Antibody Fv substitutions against PqqD

The target was coenzyme PQQ synthesis protein D (PqqD) from Lachnospiraceae: MLVKRIRLKPGYVLLEMGGEFNIFSEADKMNGSLVCMPSINELGIALWALMEKGVDCEGLIRYTMERNGIDEEEAELDVGEFLAKLIHAGIVDCDK

The starting Fv, numbered sequentially along each chain, was: VH: QVQLQESGPGLVAPSQSLSITCTVSGFSLSTRGVNWVRQPPGKGLEWLGMISSKGKTYYNSALKSRLSISKDNSKSQVFLKMNSLHTDDTARYYCARDSLLILYYWGQGTTLTVSS VL: DIVLTQSPASLSASVGETVTITCRASGNIIGILAWYQQKQGKSPQLLVYYDNLLEDGVPSRFSGSGSGTQYSLKINSLQPEDFGSYYCQHAQRYIITFGGGTKLEIK

Co-folded model of the target and the binder:
Amino acid sequence: MLVKRIRLKPGYVLLEMGGEFNIFSEADKMNGSLVCMPSINELGIALWALMEKGVDCEGLIRYTMERNGIDEEEAELDVGEFLAKLIHAGIVDCDK
Amino acid sequence: QVQLQESGPGLVAPSQSLSITCTVSGFSLSTRGVNWVRQPPGKGLEWLGMISSKGKTYYNSALKSRLSISKDNSKSQVFLKMNSLHTDDTARYYCARDSLLILYYWGQGTTLTVSS
Amino acid sequence: DIVLTQSPASLSASVGETVTITCRASGNIIGILAWYQQKQGKSPQLLVYYDNLLEDGVPSRFSGSGSGTQYSLKINSLQPEDFGSYYCQHAQRYIITFGGGTKLEIK
Repeated sequence: MLVKRIRLKPGYVLLEMGGEFNIFSEADKMNGSLVCMPSINELGIALWALMEKGVDCEGLIRYTMERNGIDEEEAELDVGEFLAKLIHAGIVDCDK
Repeated sequence: QVQLQESGPGLVAPSQSLSITCTVSGFSLSTRGVNWVRQPPGKGLEWLGMISSKGKTYYNSALKSRLSISKDNSKSQVFLKMNSLHTDDTARYYCARDSLLILYYWGQGTTLTVSS
Repeated sequence: DIVLTQSPASLSASVGETVTITCRASGNIIGILAWYQQKQGKSPQLLVYYDNLLEDGVPSRFSGSGSGTQYSLKINSLQPEDFGSYYCQHAQRYIITFGGGTKLEIK
């Protein structure tokens, strides 16, 4: 597996605003200046909570399979695209 | 343990059809798909298409009219077929499997020469 | 569909030099971007994935960076084993696109 460990960088929070969940830098929130991150769907909300608990990539994939009733290939695509979004935004580090 | 190996005819005349087989081990074709990539001599990599675990096929749009990918799960084999061969189809043909959307596992490739 | 344009197409450099290879996308990258090294007569090998993560065993003199439409692979202090061809790749869902490649030759 190319990605095994996933680390959320400190200082980011998932918040509900206007009926949508978004990821914010805590520093920006506390200063009253918010940087809007991409919105997060229901799967993303669940994966975020699991990542906060230290669940590894295999665990995220298995959770997605069970939650959405999909096979491992499809779950890997969904988790992989979610991780890519967070990596592009500088919110997550991954390694083997 | 994931391994892929290509086998094909080596030499084919123009206007004929290509058939190349990818034999896999270390995983099941019922759980993972396989990609095909080719490389003409001295040139770059070109993705041809893939067949998913569920048997759906996806193709490079520039080549889709000539390509067909199929598989036999029980034999652990994936088949690449290409019709109406031209000398420009001379290339090394690889099969590959992704991990998290990255082509991590590659076969050694097999060379196809299209010549009279 | 995303089109990846690599530059330069070929590059001559000496051992010890630092080189940068670029990959420009036709639109903002939303999928997975990776870099491969291919030595003569061998299958491609993964170097960098998820923009900047190094595969196991890849020396730290390799680094990936970029955002939006512009991505780069940098090789510090070239070694003799670094000469070969380099490809960027984008993947989204089941669709994969390669850049045209960069051939890195010894000067």

All structures and binding effects described here were predicted by a model, and none was measured experimentally.

The first variant, VH Leu101Tyr with VL Arg93Leu, came out far behind the starting design in the prediction. Both original residues had rested against target Leu77 and Glu81, and the arginine had formed salt bridges with target Asp78 and Glu81. The variant could not be placed reliably on the target. Removing a positive charge beside this acidic stretch was a plausible cost, as was the bulkier ring.

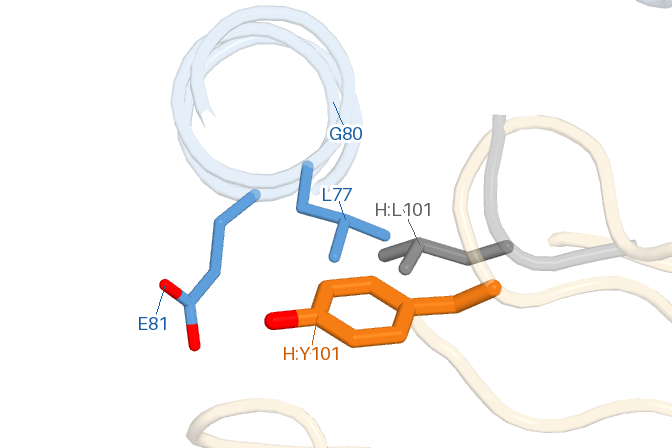
VH Leu101Tyr is shown with the old side chain in gray, the new one in orange, and target Leu77, Gly80 and Glu81 in blue. Throughout, dashed lines are the polar contacts of just the one model drawn; the discussion ignores those that don't recur across predictions.

VH Arg32Lys with VL Leu53Ile was predicted to be strongly deleterious. VH Arg32 had made salt bridges with target Glu72 and Glu76, and VL Leu53 had touched target Cys94. Conservative as both substitutions were, no dependable binding mode emerged. Lysine may have bridged the glutamates less well than arginine's broad guanidinium group, or the branching of isoleucine may have fitted poorly.

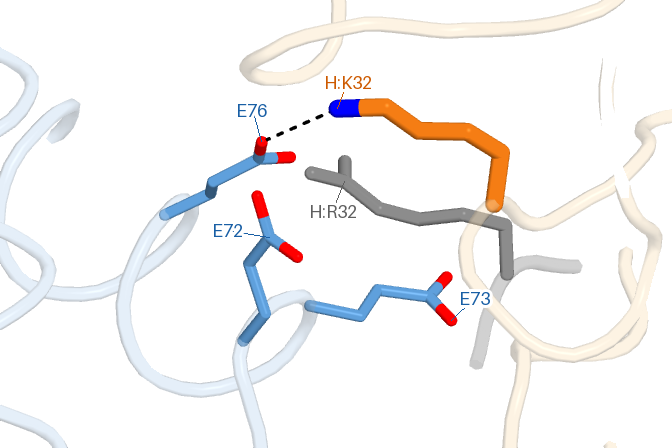
VH Arg32Lys is shown with target Glu72, Glu73 and Glu76.

With VH Ser52Asn and VH Tyr104Asp, predicted affinity was much lower. The serine had only grazed target Glu73, whereas the tyrosine had lain against target Leu2. The new contacts were uncertain, but a short, charged aspartate would be a poor partner for that leucine.

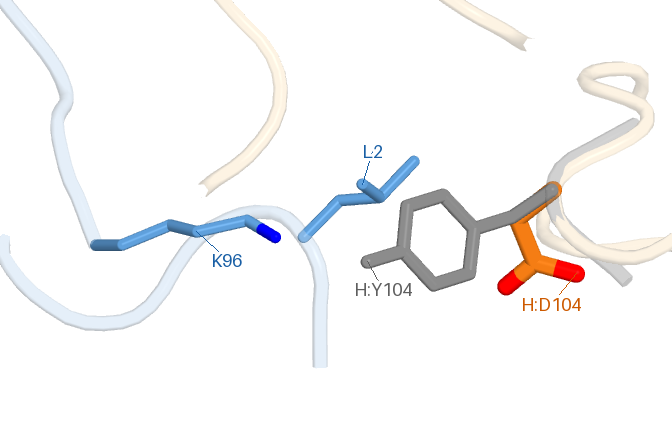
VH Tyr104Asp is overlaid on the earlier design's pose, with target Leu2 and Lys96.

VH Lys56Thr with VH Ser99Glu came out ahead in the prediction and became the running best. VH position 56 had no lasting target contact before or after. VH Glu99 kept the serine's contact with target Leu2, added a hydrogen bond to its backbone and reached target Met1. This fuller hold on the target's N-terminus probably outweighed the like charge of nearby target Glu76, though neither substitution was tested alone.

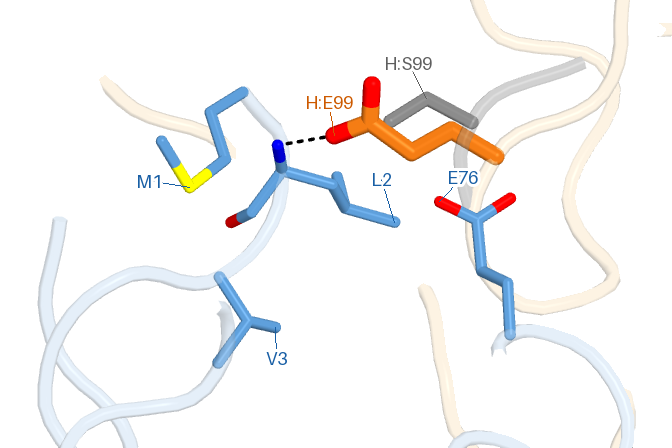
VH Ser99Glu is shown with target Met1, Leu2, Val3 and Glu76.

Adding VH Leu101Met and VL Leu53Asn gave a variant expected to be a much weaker binder. In the running best, VH Leu101 sat against target Leu77, Gly80 and Glu81, and VL Leu53 against target Ile87. The model found no convincing arrangement for the variant, perhaps because flexible methionine or polar asparagine packed less well than leucine on this helix.

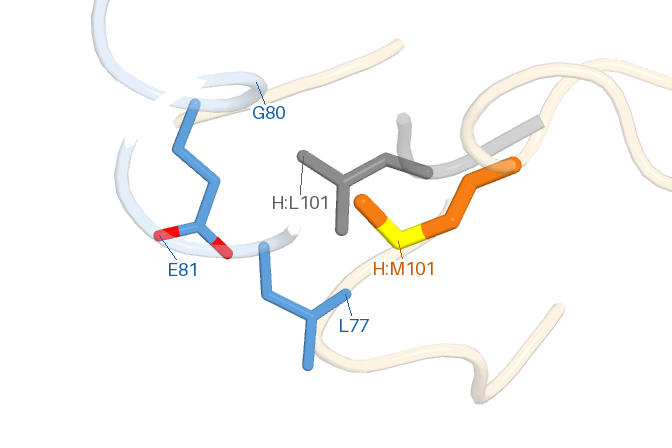
VH Leu101Met is shown with target Leu77, Gly80 and Glu81.

VH Ser53Met with VL Tyr49Phe fell far behind in the prediction. The serine had hydrogen-bonded to target Asp71 and Glu73, and the framework tyrosine had leaned on target Leu2. The variant's position was unresolved. Each substitution removed a hydroxyl, and the methionine side chain could offer the carboxylates no hydrogen bond, which may have contributed.

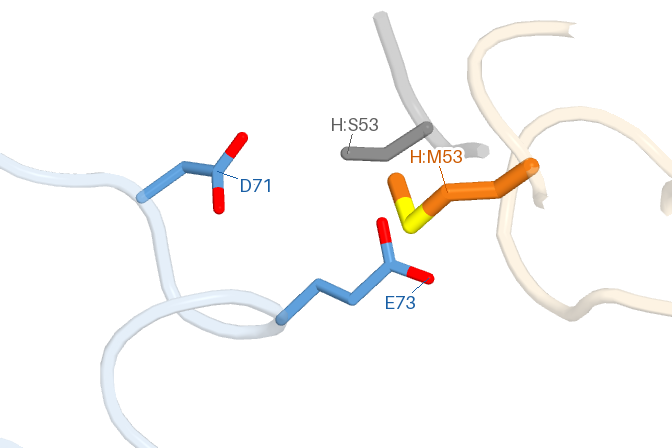
VH Ser53Met is shown with target Asp71 and Glu73.

For VH Ser53Asn with VH Glu99Met, predicted affinity was far lower. Asparagine kept the hydrogen bond to target Asp71 but lost the side-chain bond to target Glu73. Methionine still touched target Met1 and Leu2 but no longer bonded to the latter's backbone. VH Lys54 gained a salt bridge with target Asp71, while VL Glu55 lost its bridge with target Lys96 and VH Leu100 left target Val3. The lost polar anchors were a likely cause.

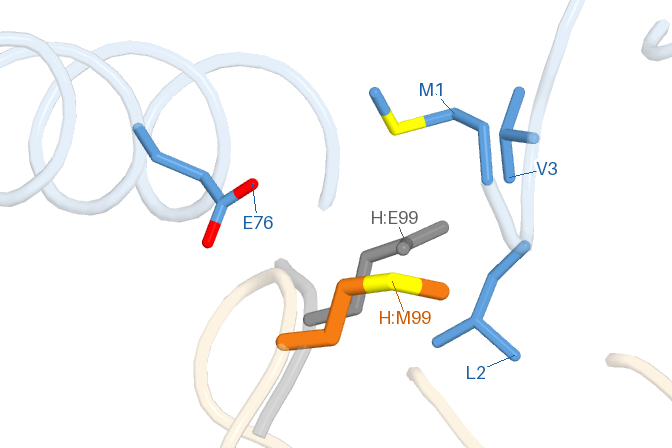
VH Glu99Met is shown with target Met1, Leu2, Val3 and Glu76.

VL Ile30Tyr with VL Asn52Lys was predicted to be beneficial, and both joined the running best. The old residues had only brushed target Lys85 and Ile87, respectively. Now the tyrosine lay against target Lys85 and the lysine against target His88, which also gained a hydrogen bond with the VL Gly66 backbone and contact with VL Tyr71. Fuller packing around this end of the helix seemed to outweigh the lost contact between VL Ile32 and target Ala84.

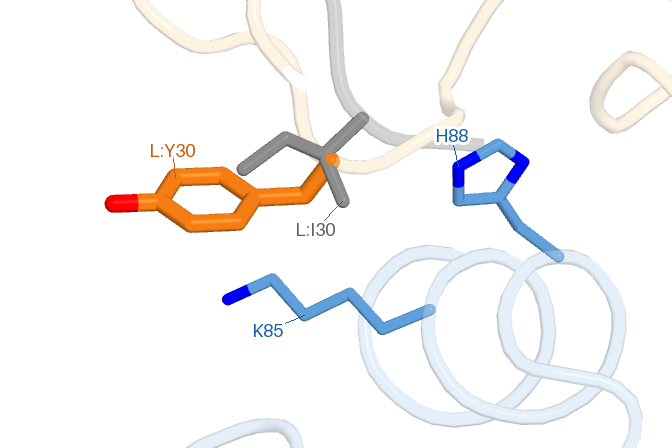
VL Ile30Tyr is shown with target Lys85 and His88.

The variant with VH Leu101Asn and VL Tyr50Met was expected to bind much more weakly than the new running best. The leucine had covered target Leu77, Gly80 and Glu81, and the tyrosine target Ala84 and Ile87. No trustworthy complex was obtained. Either a polar amide or the loss of a flat ring could have loosened packing along this helix face.

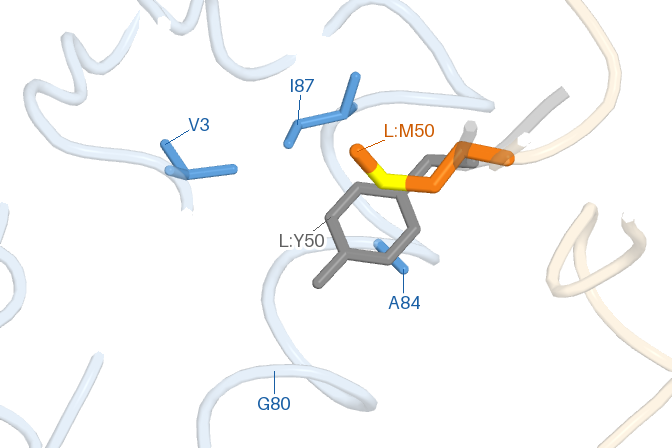
VL Tyr50Met is shown with target Val3, Gly80, Ala84 and Ile87.

VH Arg32Tyr with VH Leu100His was strongly deleterious in the prediction, leaving the binding geometry undefined. Tyrosine could not replace the arginine's salt bridges with target Glu72 and Glu76. VH Leu100 had nestled against target Val3, Cys57 and Glu76, a partly nonpolar site that probably suited histidine less well.

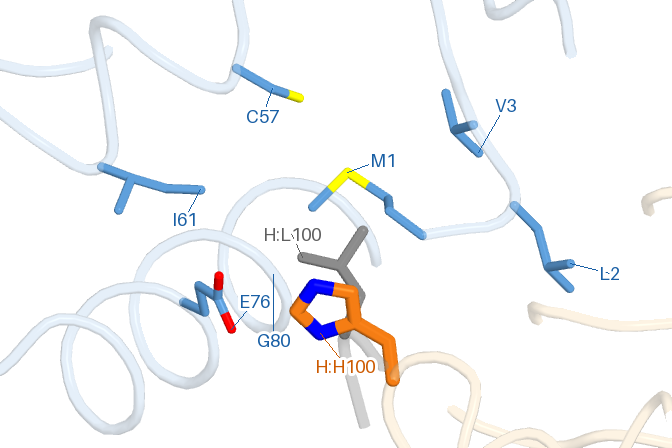
VH Leu100His is shown with target residues including Val3, Cys57, Ile61 and Glu76.

VL Tyr50Arg and VL Leu53Met together lowered predicted affinity sharply. Both original residues had contacted target Ile87, and the tyrosine also target Ala84. The variant had no reliable placement, but a charged arginine would be an awkward match for this hydrophobic patch.

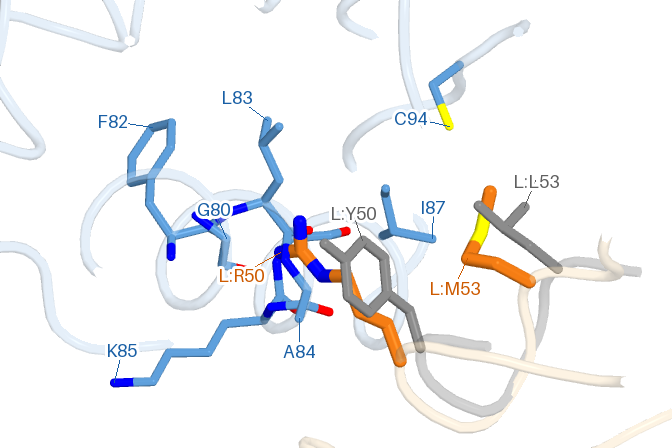
VL Tyr50Arg and VL Leu53Met are overlaid on the earlier design's pose, with target residues including Leu83, Ala84, Ile87 and Cys94.

VH Gly33Arg with VL Asp56Phe came out far behind in the prediction. The glycine's backbone hydrogen bond to target Glu73 gave way to a salt bridge, but neighboring VH Arg32 lost its bridges with target Glu72 and Glu76. Phenylalanine also gave up the aspartate's contact with target Lys96. New links from VH Lys54 to target Asp71 and VL Lys52 to target His88 apparently did not compensate, suggesting that an added salt bridge can cost more valuable ones.

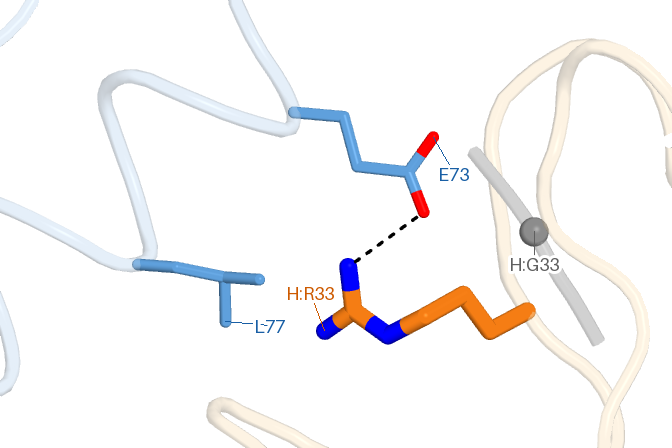
VH Gly33Arg is shown with target Glu73 and Leu77.

A much weaker binder was expected from VH Leu101Trp with VL Tyr49Val. Despite its size, tryptophan only skimmed target Leu77 and lost the leucine's contacts with target Gly80 and Glu81. Valine hardly reached target Leu2, where the tyrosine had both packed and hydrogen-bonded to the backbone. VH Leu100 also shifted from target Val3 and Cys57 to Met1, suggesting that the loop no longer seated as before.

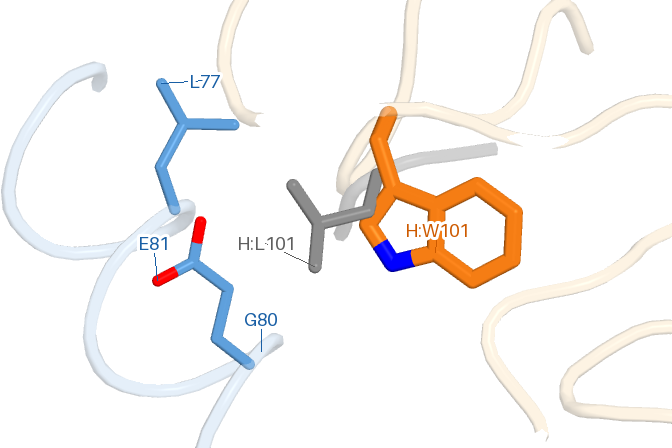
VH Leu101Trp is shown with target Leu77, Gly80 and Glu81.

VH Ser53Gln with VH Asp98Glu was predicted to be neutral and was not carried forward. Glutamine kept the hydrogen bond to target Asp71 and the backbone bond to target Glu73, and touched both residues, while VH position 98 stayed marginal. The serine's side-chain bond to target Glu73 thus appeared dispensable, hinting that VH Glu99Met was the costlier partner of VH Ser53Asn earlier.

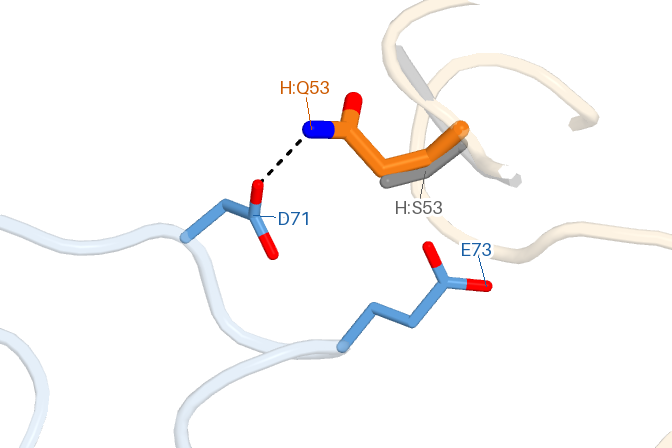
VH Ser53Gln is shown with target Asp71 and Glu73.

Predicted affinity was far lower with VH Leu100Lys and VL Gly31Trp, and the model settled on no clear complex. Lysine would have brought a charge to the leucine's site on target Val3 and Cys57. Tryptophan may also have crowded target His88, which the glycine had only just reached.

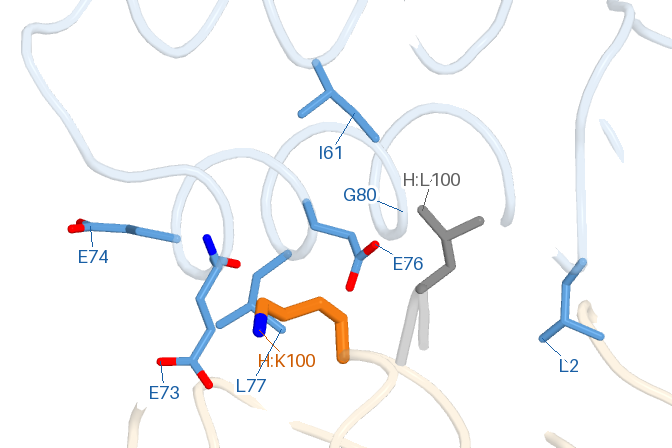
VH Leu100Lys is overlaid on the earlier design's pose, with target residues including Leu2, Ile61, Glu76 and Leu77.

VL Tyr30Gln with VL Tyr50Gln was predicted to be highly deleterious. VL Tyr30 had rested on target Lys85, and VL Tyr50 on target Ala84 and Ile87. The glutamines' contacts could not be established, but flexible amides presumably made poor substitutes for broad rings.

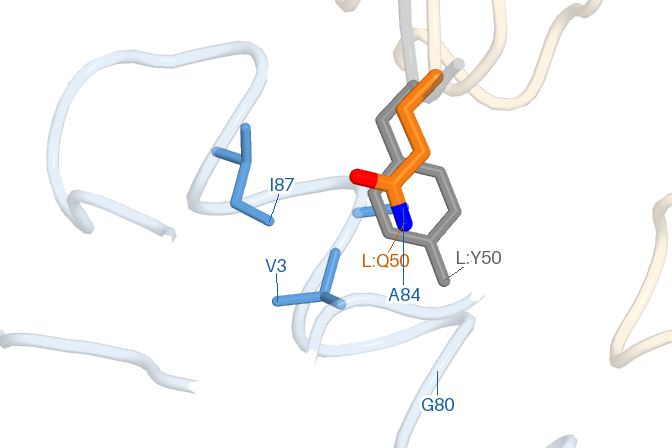
VL Tyr50Gln is shown with target Val3, Gly80, Ala84 and Ile87.

VL Tyr30Phe with VL Tyr50Phe came out about level in the prediction, so the running best kept its tyrosines. The phenylalanines preserved the packing against target Lys85, Ala84 and Ile87, although VL Gly66 lost its hydrogen bond to target His88. Set beside the glutamine pair, this suggested that at least one ring mattered and the hydroxyls added little.

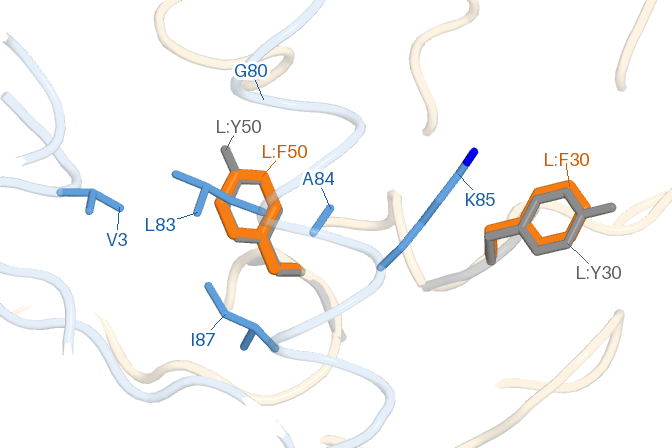
VL Tyr30Phe and VL Tyr50Phe are shown with target residues including Ala84, Lys85 and Ile87.

The overall best design carried VH Lys56Thr, VH Ser99Glu, VL Ile30Tyr and VL Asn52Lys. Its predicted affinity was far higher than that of the start, and its interface was modelled with confidence.

Its sequence was: VH: QVQLQESGPGLVAPSQSLSITCTVSGFSLSTRGVNWVRQPPGKGLEWLGMISSKGTTYYNSALKSRLSISKDNSKSQVFLKMNSLHTDDTARYYCARDELLILYYWGQGTTLTVSS VL: DIVLTQSPASLSASVGETVTITCRASGNIYGILAWYQQKQGKSPQLLVYYDKLLEDGVPSRFSGSGSGTQYSLKINSLQPEDFGSYYCQHAQRYIITFGGGTKLEIK

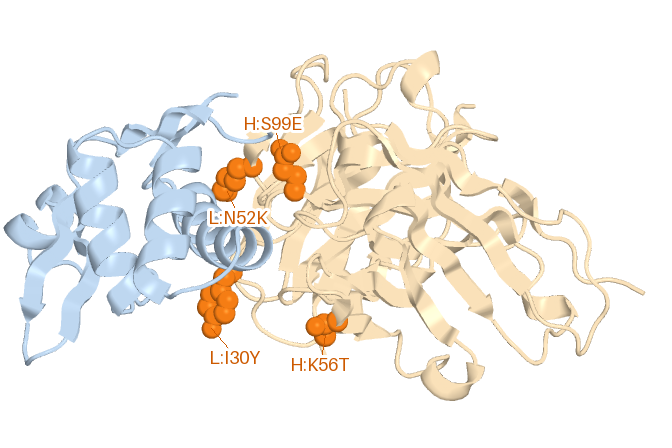
The whole final complex is shown with the target in pale blue, the binder in pale orange and the side chains that differ from the start as orange spheres.

The predictions favored a binder that met the target's acidic stretch with well-placed arginines: VH Arg32 for target Glu72 and Glu76, and VL Arg93 for target Glu74, Asp78 and Glu81. Serine or glutamine at VH 53 supplied a hydrogen bond to target Asp71. Leucine was favored at VH 100, against target Val3 and Cys57, and at VH 101, against target Leu77 and Gly80. The target's N-terminus was best held by VH Glu99 and VL Tyr49 bonding to its backbone, with VH Ile102 and VH Tyr104 around target Leu2. From target Ala84 to His88, the preference was for aromatic rings at VL 30 and VL 50, alongside VL Asp51, Lys52 and Leu53.

The predictions disfavored replacing those arginines or leucines, placing a bulky residue at VH 33 or VL 31, and exchanging interface rings for nonaromatic side chains. Because substitutions always came in pairs, each single-position preference remained an inference, best supported where several variants agreed, as at VH 101 and VL 50.